The binder covers a stretch of β-sheet and adjoining loops on a RanBP1 domain containing protein from Parabasalia, a surface where nonpolar side chains lie among polar and charged ones.

Target sequence: MSISSESNEPLPEEFPPIAEVPNADTDEEELFANKAILFIFNREKNEWIDRGTGELKILKNPDTGYVRIIMRQNQTYVVRANHQIPYLGSLHVLDETNREFSWTAYDFTDTKEPENREMFAVRFSLPDIATAFKTAFEAGQAANKELMDN

Starting minibinder, 68 residues: MMSKAEIRRRARRALEESGRMSDEELFDELSDVRDAIAALGEDADAEIREQGRRLKELTREAFTGESR

Predicted starting complex, target first:
Amino acid sequence: MSISSESNEPLPEEFPPIAEVPNADTDEEELFANKAILFIFNREKNEWIDRGTGELKILKNPDTGYVRIIMRQNQTYVVRANHQIPYLGSLHVLDETNREFSWTAYDFTDTKEPENREMFAVRFSLPDIATAFKTAFEAGQAANKELMDN
Amino acid sequence: MMSKAEIRRRARRALEESGRMSDEELFDELSDVRDAIAALGEDADAEIREQGRRLKELTREAFTGESR
């Protein structure tokens, strides 16, 4: 008999697996896709660290309805971000031109330590692209919140 | 595929002339040249590897709000 249900905080336990081949994210609905430059915050150095450039996608799982971010680095295809869009918190605008955003998420790029919270920042080439990202991110956030509340 | 000579030329331009480039142009140039360097992998020579390191630093400085 276990009484380990004292926390009601949801854990992101059903993230889609990391894709094993380039462009293998074919079953999910693509809500957003564009070239991006990604950064991750290193708290020890108190600075943003370059996380690579690549195609950042926001994808919706057709079976579960959950929405996630995935980004693969160009040329190497190494996954540099893979996480459910957090249903709590806000997308933070980092610059006055609305081309840079940050958010915090439990990332599963490295599956060895799923409890690590990472702070990401992203830069897009143009404000219209960034606006599309923000719209898709916030829609996914709302969708994920609805799923968690029901 | 971008040749090593073209990589060196474009990296030098980005490193030396970034202040004269629009944000869109700089974004595109940085991403394109860095992708080309990554595609070389172990075929990159020492000069190209150093240019890659400097391009990564320029990217961080240009796009993380530091001094911009």

The binder meets this surface with helix 2, helix 3 and the loop that follows. None of these binders has been made or tested, so all structures and binding effects are predictions. Each mutant is built on the template, the best design so far, and compared with it.

## Mutant 1: D23Y+S31Q

In helix 2, D23 forms salt bridges with target R99 and R123, while S31 hydrogen-bonds to target K35. The predicted verdict on D23Y+S31Q is destabilizing for binding, so the template stays. The mutant cannot be placed reliably. Losing the acid beside the arginines may matter, but either change could be responsible.

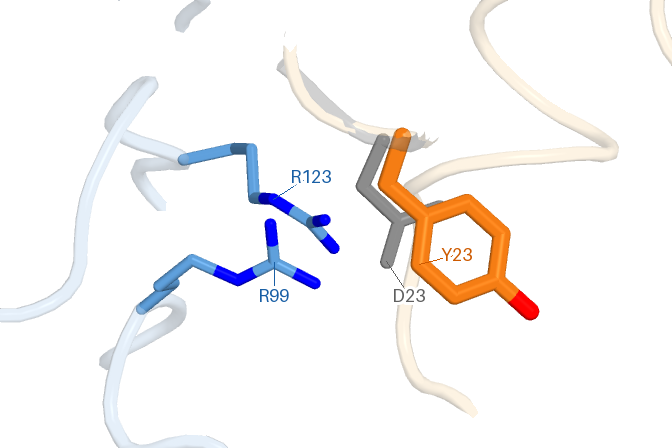
D23Y laid onto the template's pose near target R99 and R123, with the old side chain gray, the new one orange and target residues blue. Here and below, any dashes link polar atoms that lie close in one sampled model; the discussion ignores those that don't recur across predictions.

## Mutant 2: D23W+E24I

This pair replaces the same aspartate and its neighbor E24, which rests against target L126. Set against the template, D23W+E24I is a weaker predicted binder. Its pose is uncertain, but both mutants lacking D23 fare worse, suggesting that this basic patch prefers an acid.

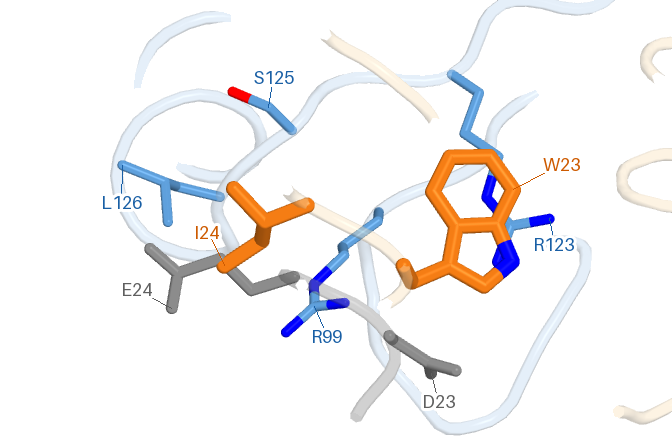
D23W+E24I beside target R99, R123, S125 and L126.

## Mutant 3: F27L

F27 of helix 2 nestles among target A36, I37, R123, F124 and S125. With F27L in place, modelled binding is weaker. No dependable pose emerges, though leucine probably fills this site less well than the broad ring does.

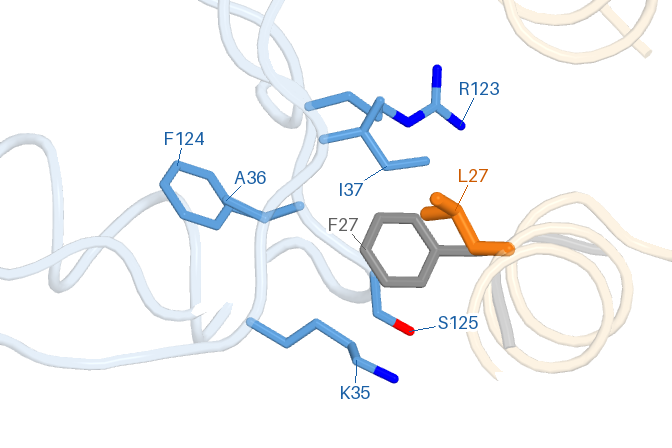
F27L laid onto the template's pose among target A36, I37, R123 and F124.

## Mutant 4: S31F+T64S

S31 hydrogen-bonds to target K35, and T64, in the binder's loop, touches target F39 and W48. In this binder, S31F+T64S greatly boosts predicted binding, and the mutant becomes the template.

F31 lies across target K35, T53 and G54, where glycine's lack of a side chain plausibly leaves room for a ring. S64 touches target D95 and hydrogen-bonds to target E100. Binder D35 also trades its salt bridge to K35 for a hydrogen bond to target Q75. The gain cannot be assigned to either change alone.

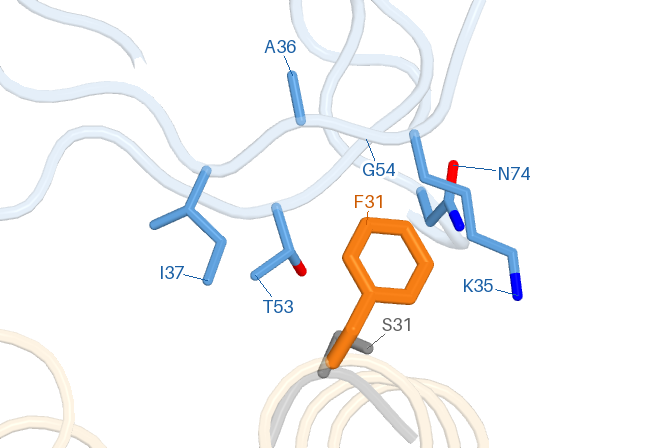
S31F beside target K35, T53 and G54.

## Mutant 5: F31H+E66L

F31 covers target K35, T53 and G54, while loop residue E66 touches target W48 and hydrogen-bonds to its backbone. With F31H+E66L, computed binding deteriorates sharply versus the template. There is no trustworthy pose to explain this. The smaller, more polar histidine may cover the patch poorly, but its effect is not isolated.

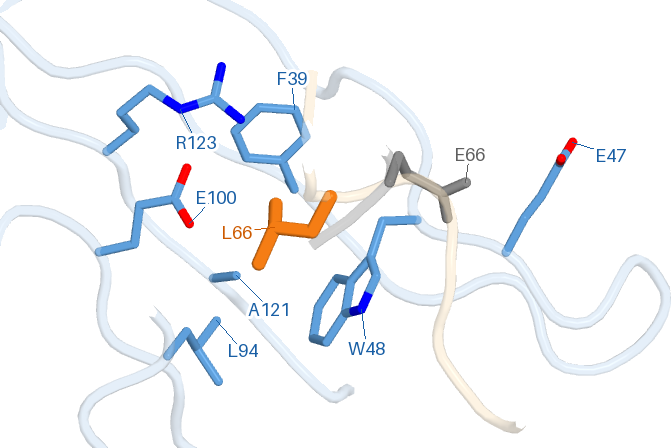
E66L near target F39, E47 and W48.

## Mutant 6: F31W

Here F31, over target K35, T53 and G54, changes alone. For F31W, predicted affinity rises, giving a new template. Tryptophan keeps those contacts, reaches target N74 and hydrogen-bonds to the backbone of target A36 and G54. Its advantage likely comes from pairing a wider face with a ring NH that phenylalanine lacks.

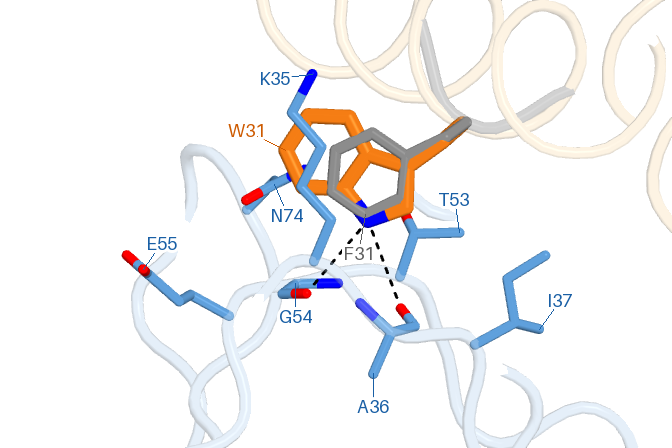
F31W, with the old binder laid onto the new pose, near target K35, A36, G54 and N74.

## Mutant 7: E24K+D35H

On helix 2, E24 touches target L126, and D35 hydrogen-bonds to target N74 and Q75. E24K+D35H is predicted to be strongly destabilizing for binding and is dropped. Its placement is unresolved. Removing acids and adding a lysine may be unfavorable on a surface bearing target K35, R99 and R123.

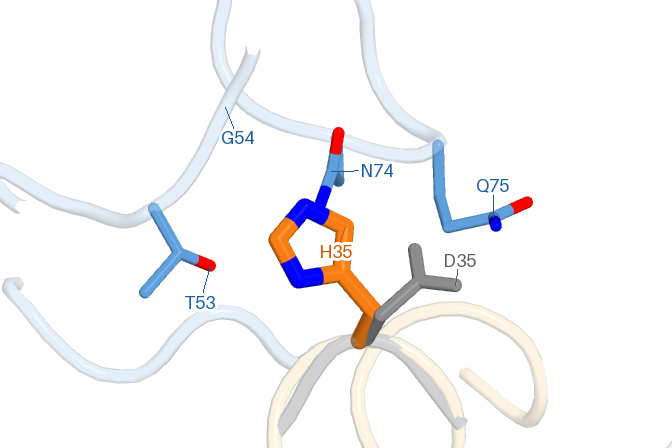
D35H laid onto the template's pose beside target T53, N74 and Q75.

## Mutant 8: D28L+R49H

D28 of helix 2 hydrogen-bonds to target S125, whereas R49 of helix 3 has no lasting target contact. Compared with the template, D28L+R49H is a much weaker binder in the prediction. L28 only grazes target K35 and S125, and H49 also finds no regular partner. The lost hydrogen bond may contribute, as may an effect of R49H on the binder's own fold.

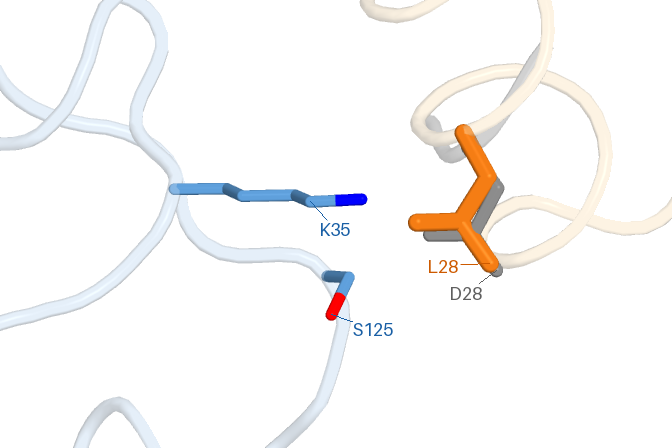
D28L near target K35 and S125.

## Mutant 9: W31F+R60Y

W31 hydrogen-bonds to the backbone of target A36 and G54, and R60 of helix 3 forms a salt bridge with target E47. With W31F+R60Y in place, binding is expected to be far weaker than for the template.

F31 still covers the patch but lacks the backbone bonds. Y60 leans on target W48 instead of pairing with E47, and binder T59 loses target F39. Reversing mutant 6 probably explains part of the decline.

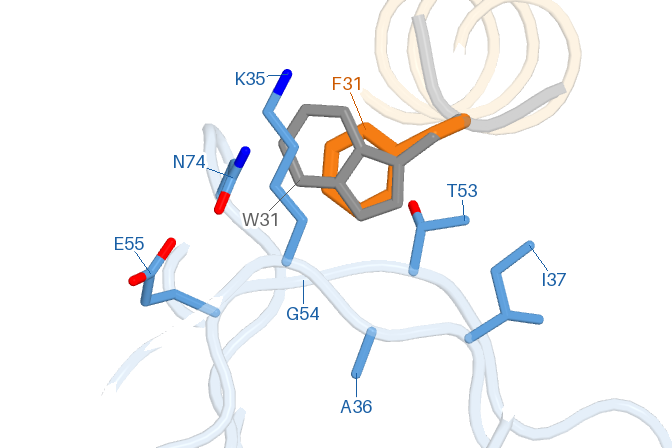
W31F beside target K35, A36, T53 and G54.

## Mutant 10: D35E+E66L

D35 hydrogen-bonds to target N74 and Q75, and E66 to the backbone of target W48. Together, D35E+E66L boosts modelled binding, and both changes enter the template.

The longer E35 hydrogen-bonds to target T53 and the backbone of G54 and N74, while L66 sits against the rings of target F39 and W48. Binder A38 gains target Q73, R60 exchanges its E47 salt bridge for contact with F39, and F63 leaves target W48 and L94 for V122. Better reach and nonpolar contact may both help. E66L also appears in mutant 5, a reminder that a losing pair need not rule out each member.

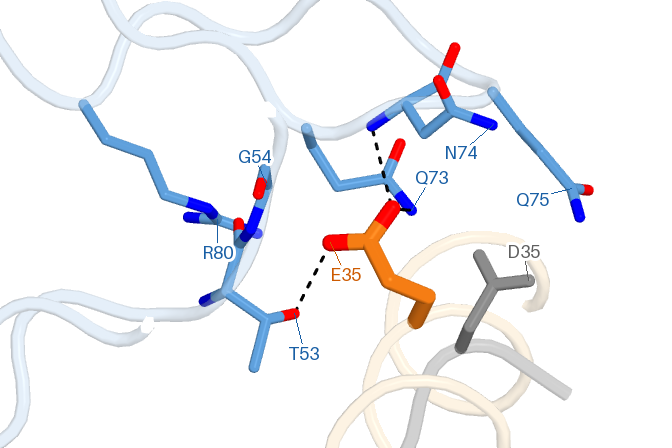
D35E near target T53, G54, Q73 and N74.

## Mutant 11: F63L

Loop residue F63 sits among target F39, E100, A121, V122 and R123. With F63L, predicted binding deteriorates versus the template. Leucine no longer touches A121 or V122, which suggests that it is too small to fill this site.

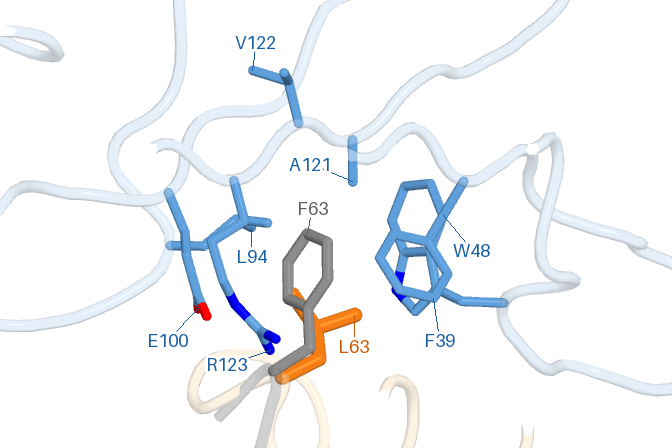
F63L among target F39, E100, A121, V122 and R123.

## Mutant 12: E35D+F63Y

E35 bonds to target T53, G54 and N74, while F63 reaches in to target A121 and V122. For E35D+F63Y, computed affinity falls steeply.

D35 keeps only N74. Y63 touches target I37, F39 and R123 but loses E100, A121 and V122, and binder A62 loses its backbone hydrogen bond to R123. Binder R60 regains target E47, evidently without compensating. A shortened acid and a poorly accommodated hydroxyl are both plausible causes.

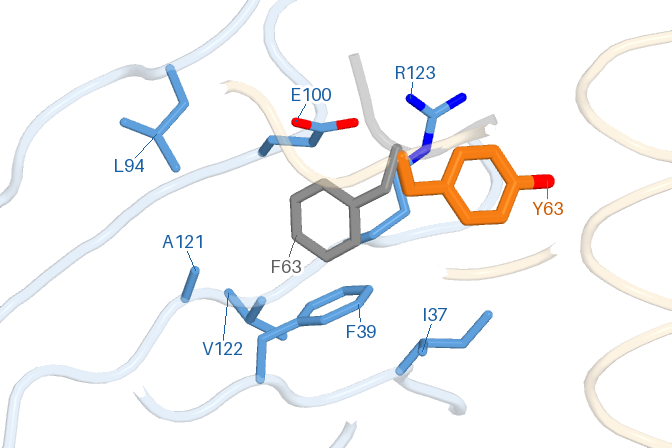
F63Y among target I37, F39, A121 and R123.

## Mutant 13: W31N

W31 spreads over target K35, T53, G54 and N74 and bonds to the target's backbone. In this binder, W31N greatly reduces predicted binding. No convincing pose is found. Asparagine can donate hydrogen bonds, so the missing aromatic surface is the likelier problem.

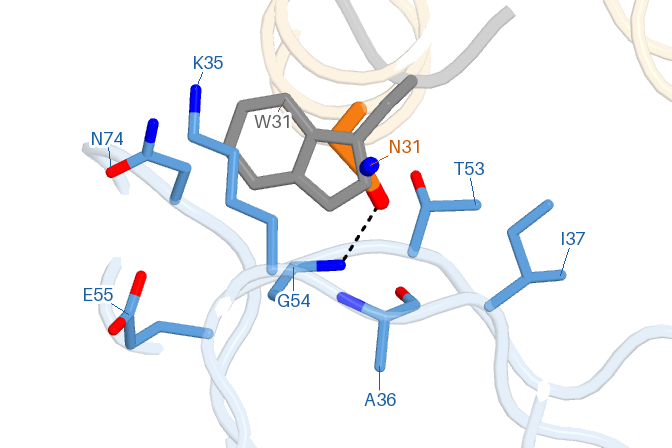
W31N near target K35, T53, G54 and N74.

## Mutant 14: W31Q+E35N

W31 and E35, a helical turn apart, share target T53, G54 and N74. Set against the template, W31Q+E35N is modelled as a far weaker binder.

Q31 hydrogen-bonds to T53, N74 and the G54 backbone, and N35 to the T53 backbone. The salt bridge to target K35 shifts from binder D32 to D28, and F27 loses target R123. Hydrogen bonds alone seem unable to replace the ring and the acid together.

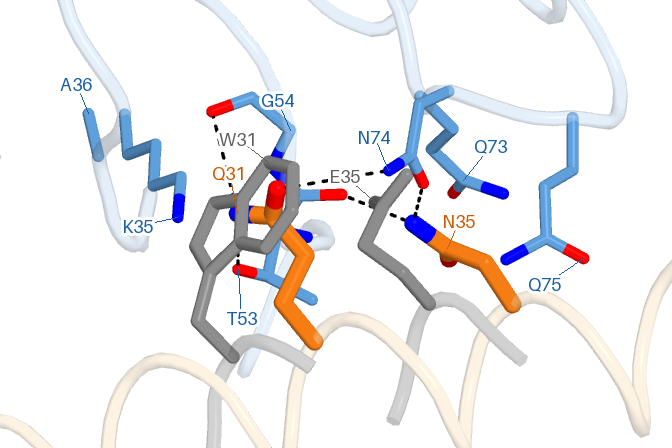
W31Q+E35N beside target K35, T53, G54 and N74.

## Mutant 15: E35Q

E35 hydrogen-bonds to target T53 and the backbone of G54 and N74. With E35Q in place, predicted binding is weaker than for the template. Glutamine still bonds to T53 and N74 but loses G54. Since the lengths are similar, the carboxylate probably matters, through its charge or because both its oxygens accept hydrogen bonds.

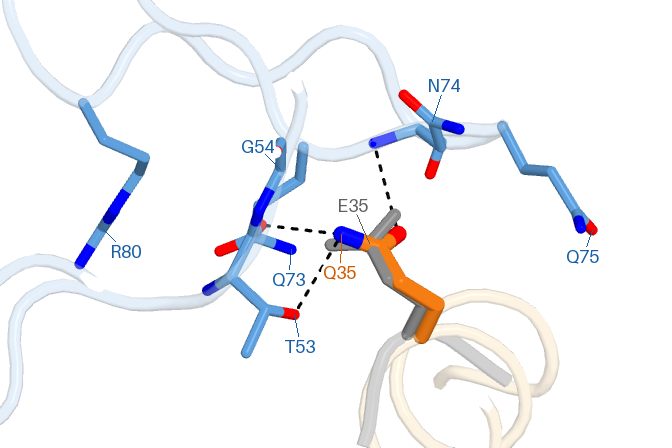
E35Q beside target T53, G54 and N74.

## Mutant 16: S64Y

S64 hydrogen-bonds to target E100 through both side chain and backbone. S64Y reduces computed binding, and the template stands. Tyrosine merely brushes E100, binder A62 loses its bond to target R123, and F63 loses target A121 and V122, although R60 regains target E47. The bulky ring seems to displace the loop.

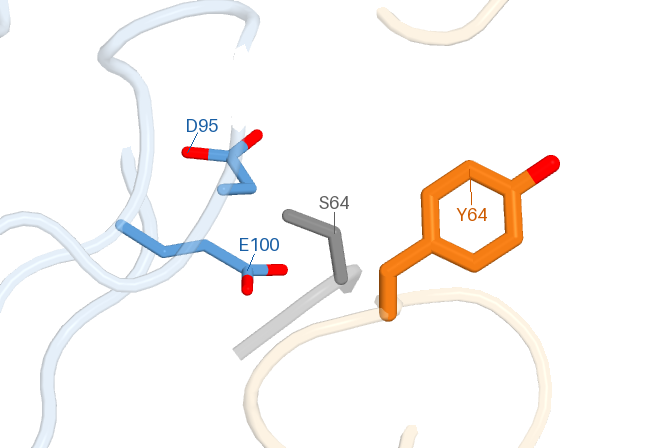
S64Y near target D95 and E100.

## What this target wants

The best design is mutant 10, which carries S31W+D35E+T64S+E66L relative to the start. It is predicted to bind far better than the starting design, with a confidently modelled interface.

Final sequence: MMSKAEIRRRARRALEESGRMSDEELFDELWDVREAIAALGEDADAEIREQGRRLKELTREAFSGLSR

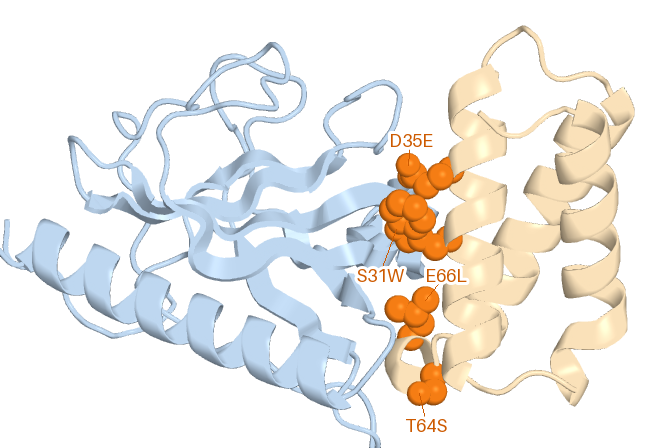
The final complex, with the target pale blue, the binder pale orange and side chains that differ from the start as orange spheres.

On the binder's helix 2, the predictions favor phenylalanine at 27, between target I37 and F124, and tryptophan at 31, covering target T53 and G54 while bonding to the backbone. At 35 they favor glutamate, which offers both reach and a carboxylate. Aspartates at 23 and 28 look worth keeping, though that evidence comes only from paired changes.

In the binder's loop, they favor phenylalanine at 63, reaching target A121 and V122, and a small hydrogen-bonding serine at 64, facing target E100. Leucine at 66 fits against target F39 and W48, although its own contribution is not isolated.

The predictions argue against shrinking the aromatic residues at 27, 31 and 63, neutralizing 35, or putting a bulky ring at 64. They also give little reason to pursue the salt bridge from R60 to target E47 at the expense of F63's fit.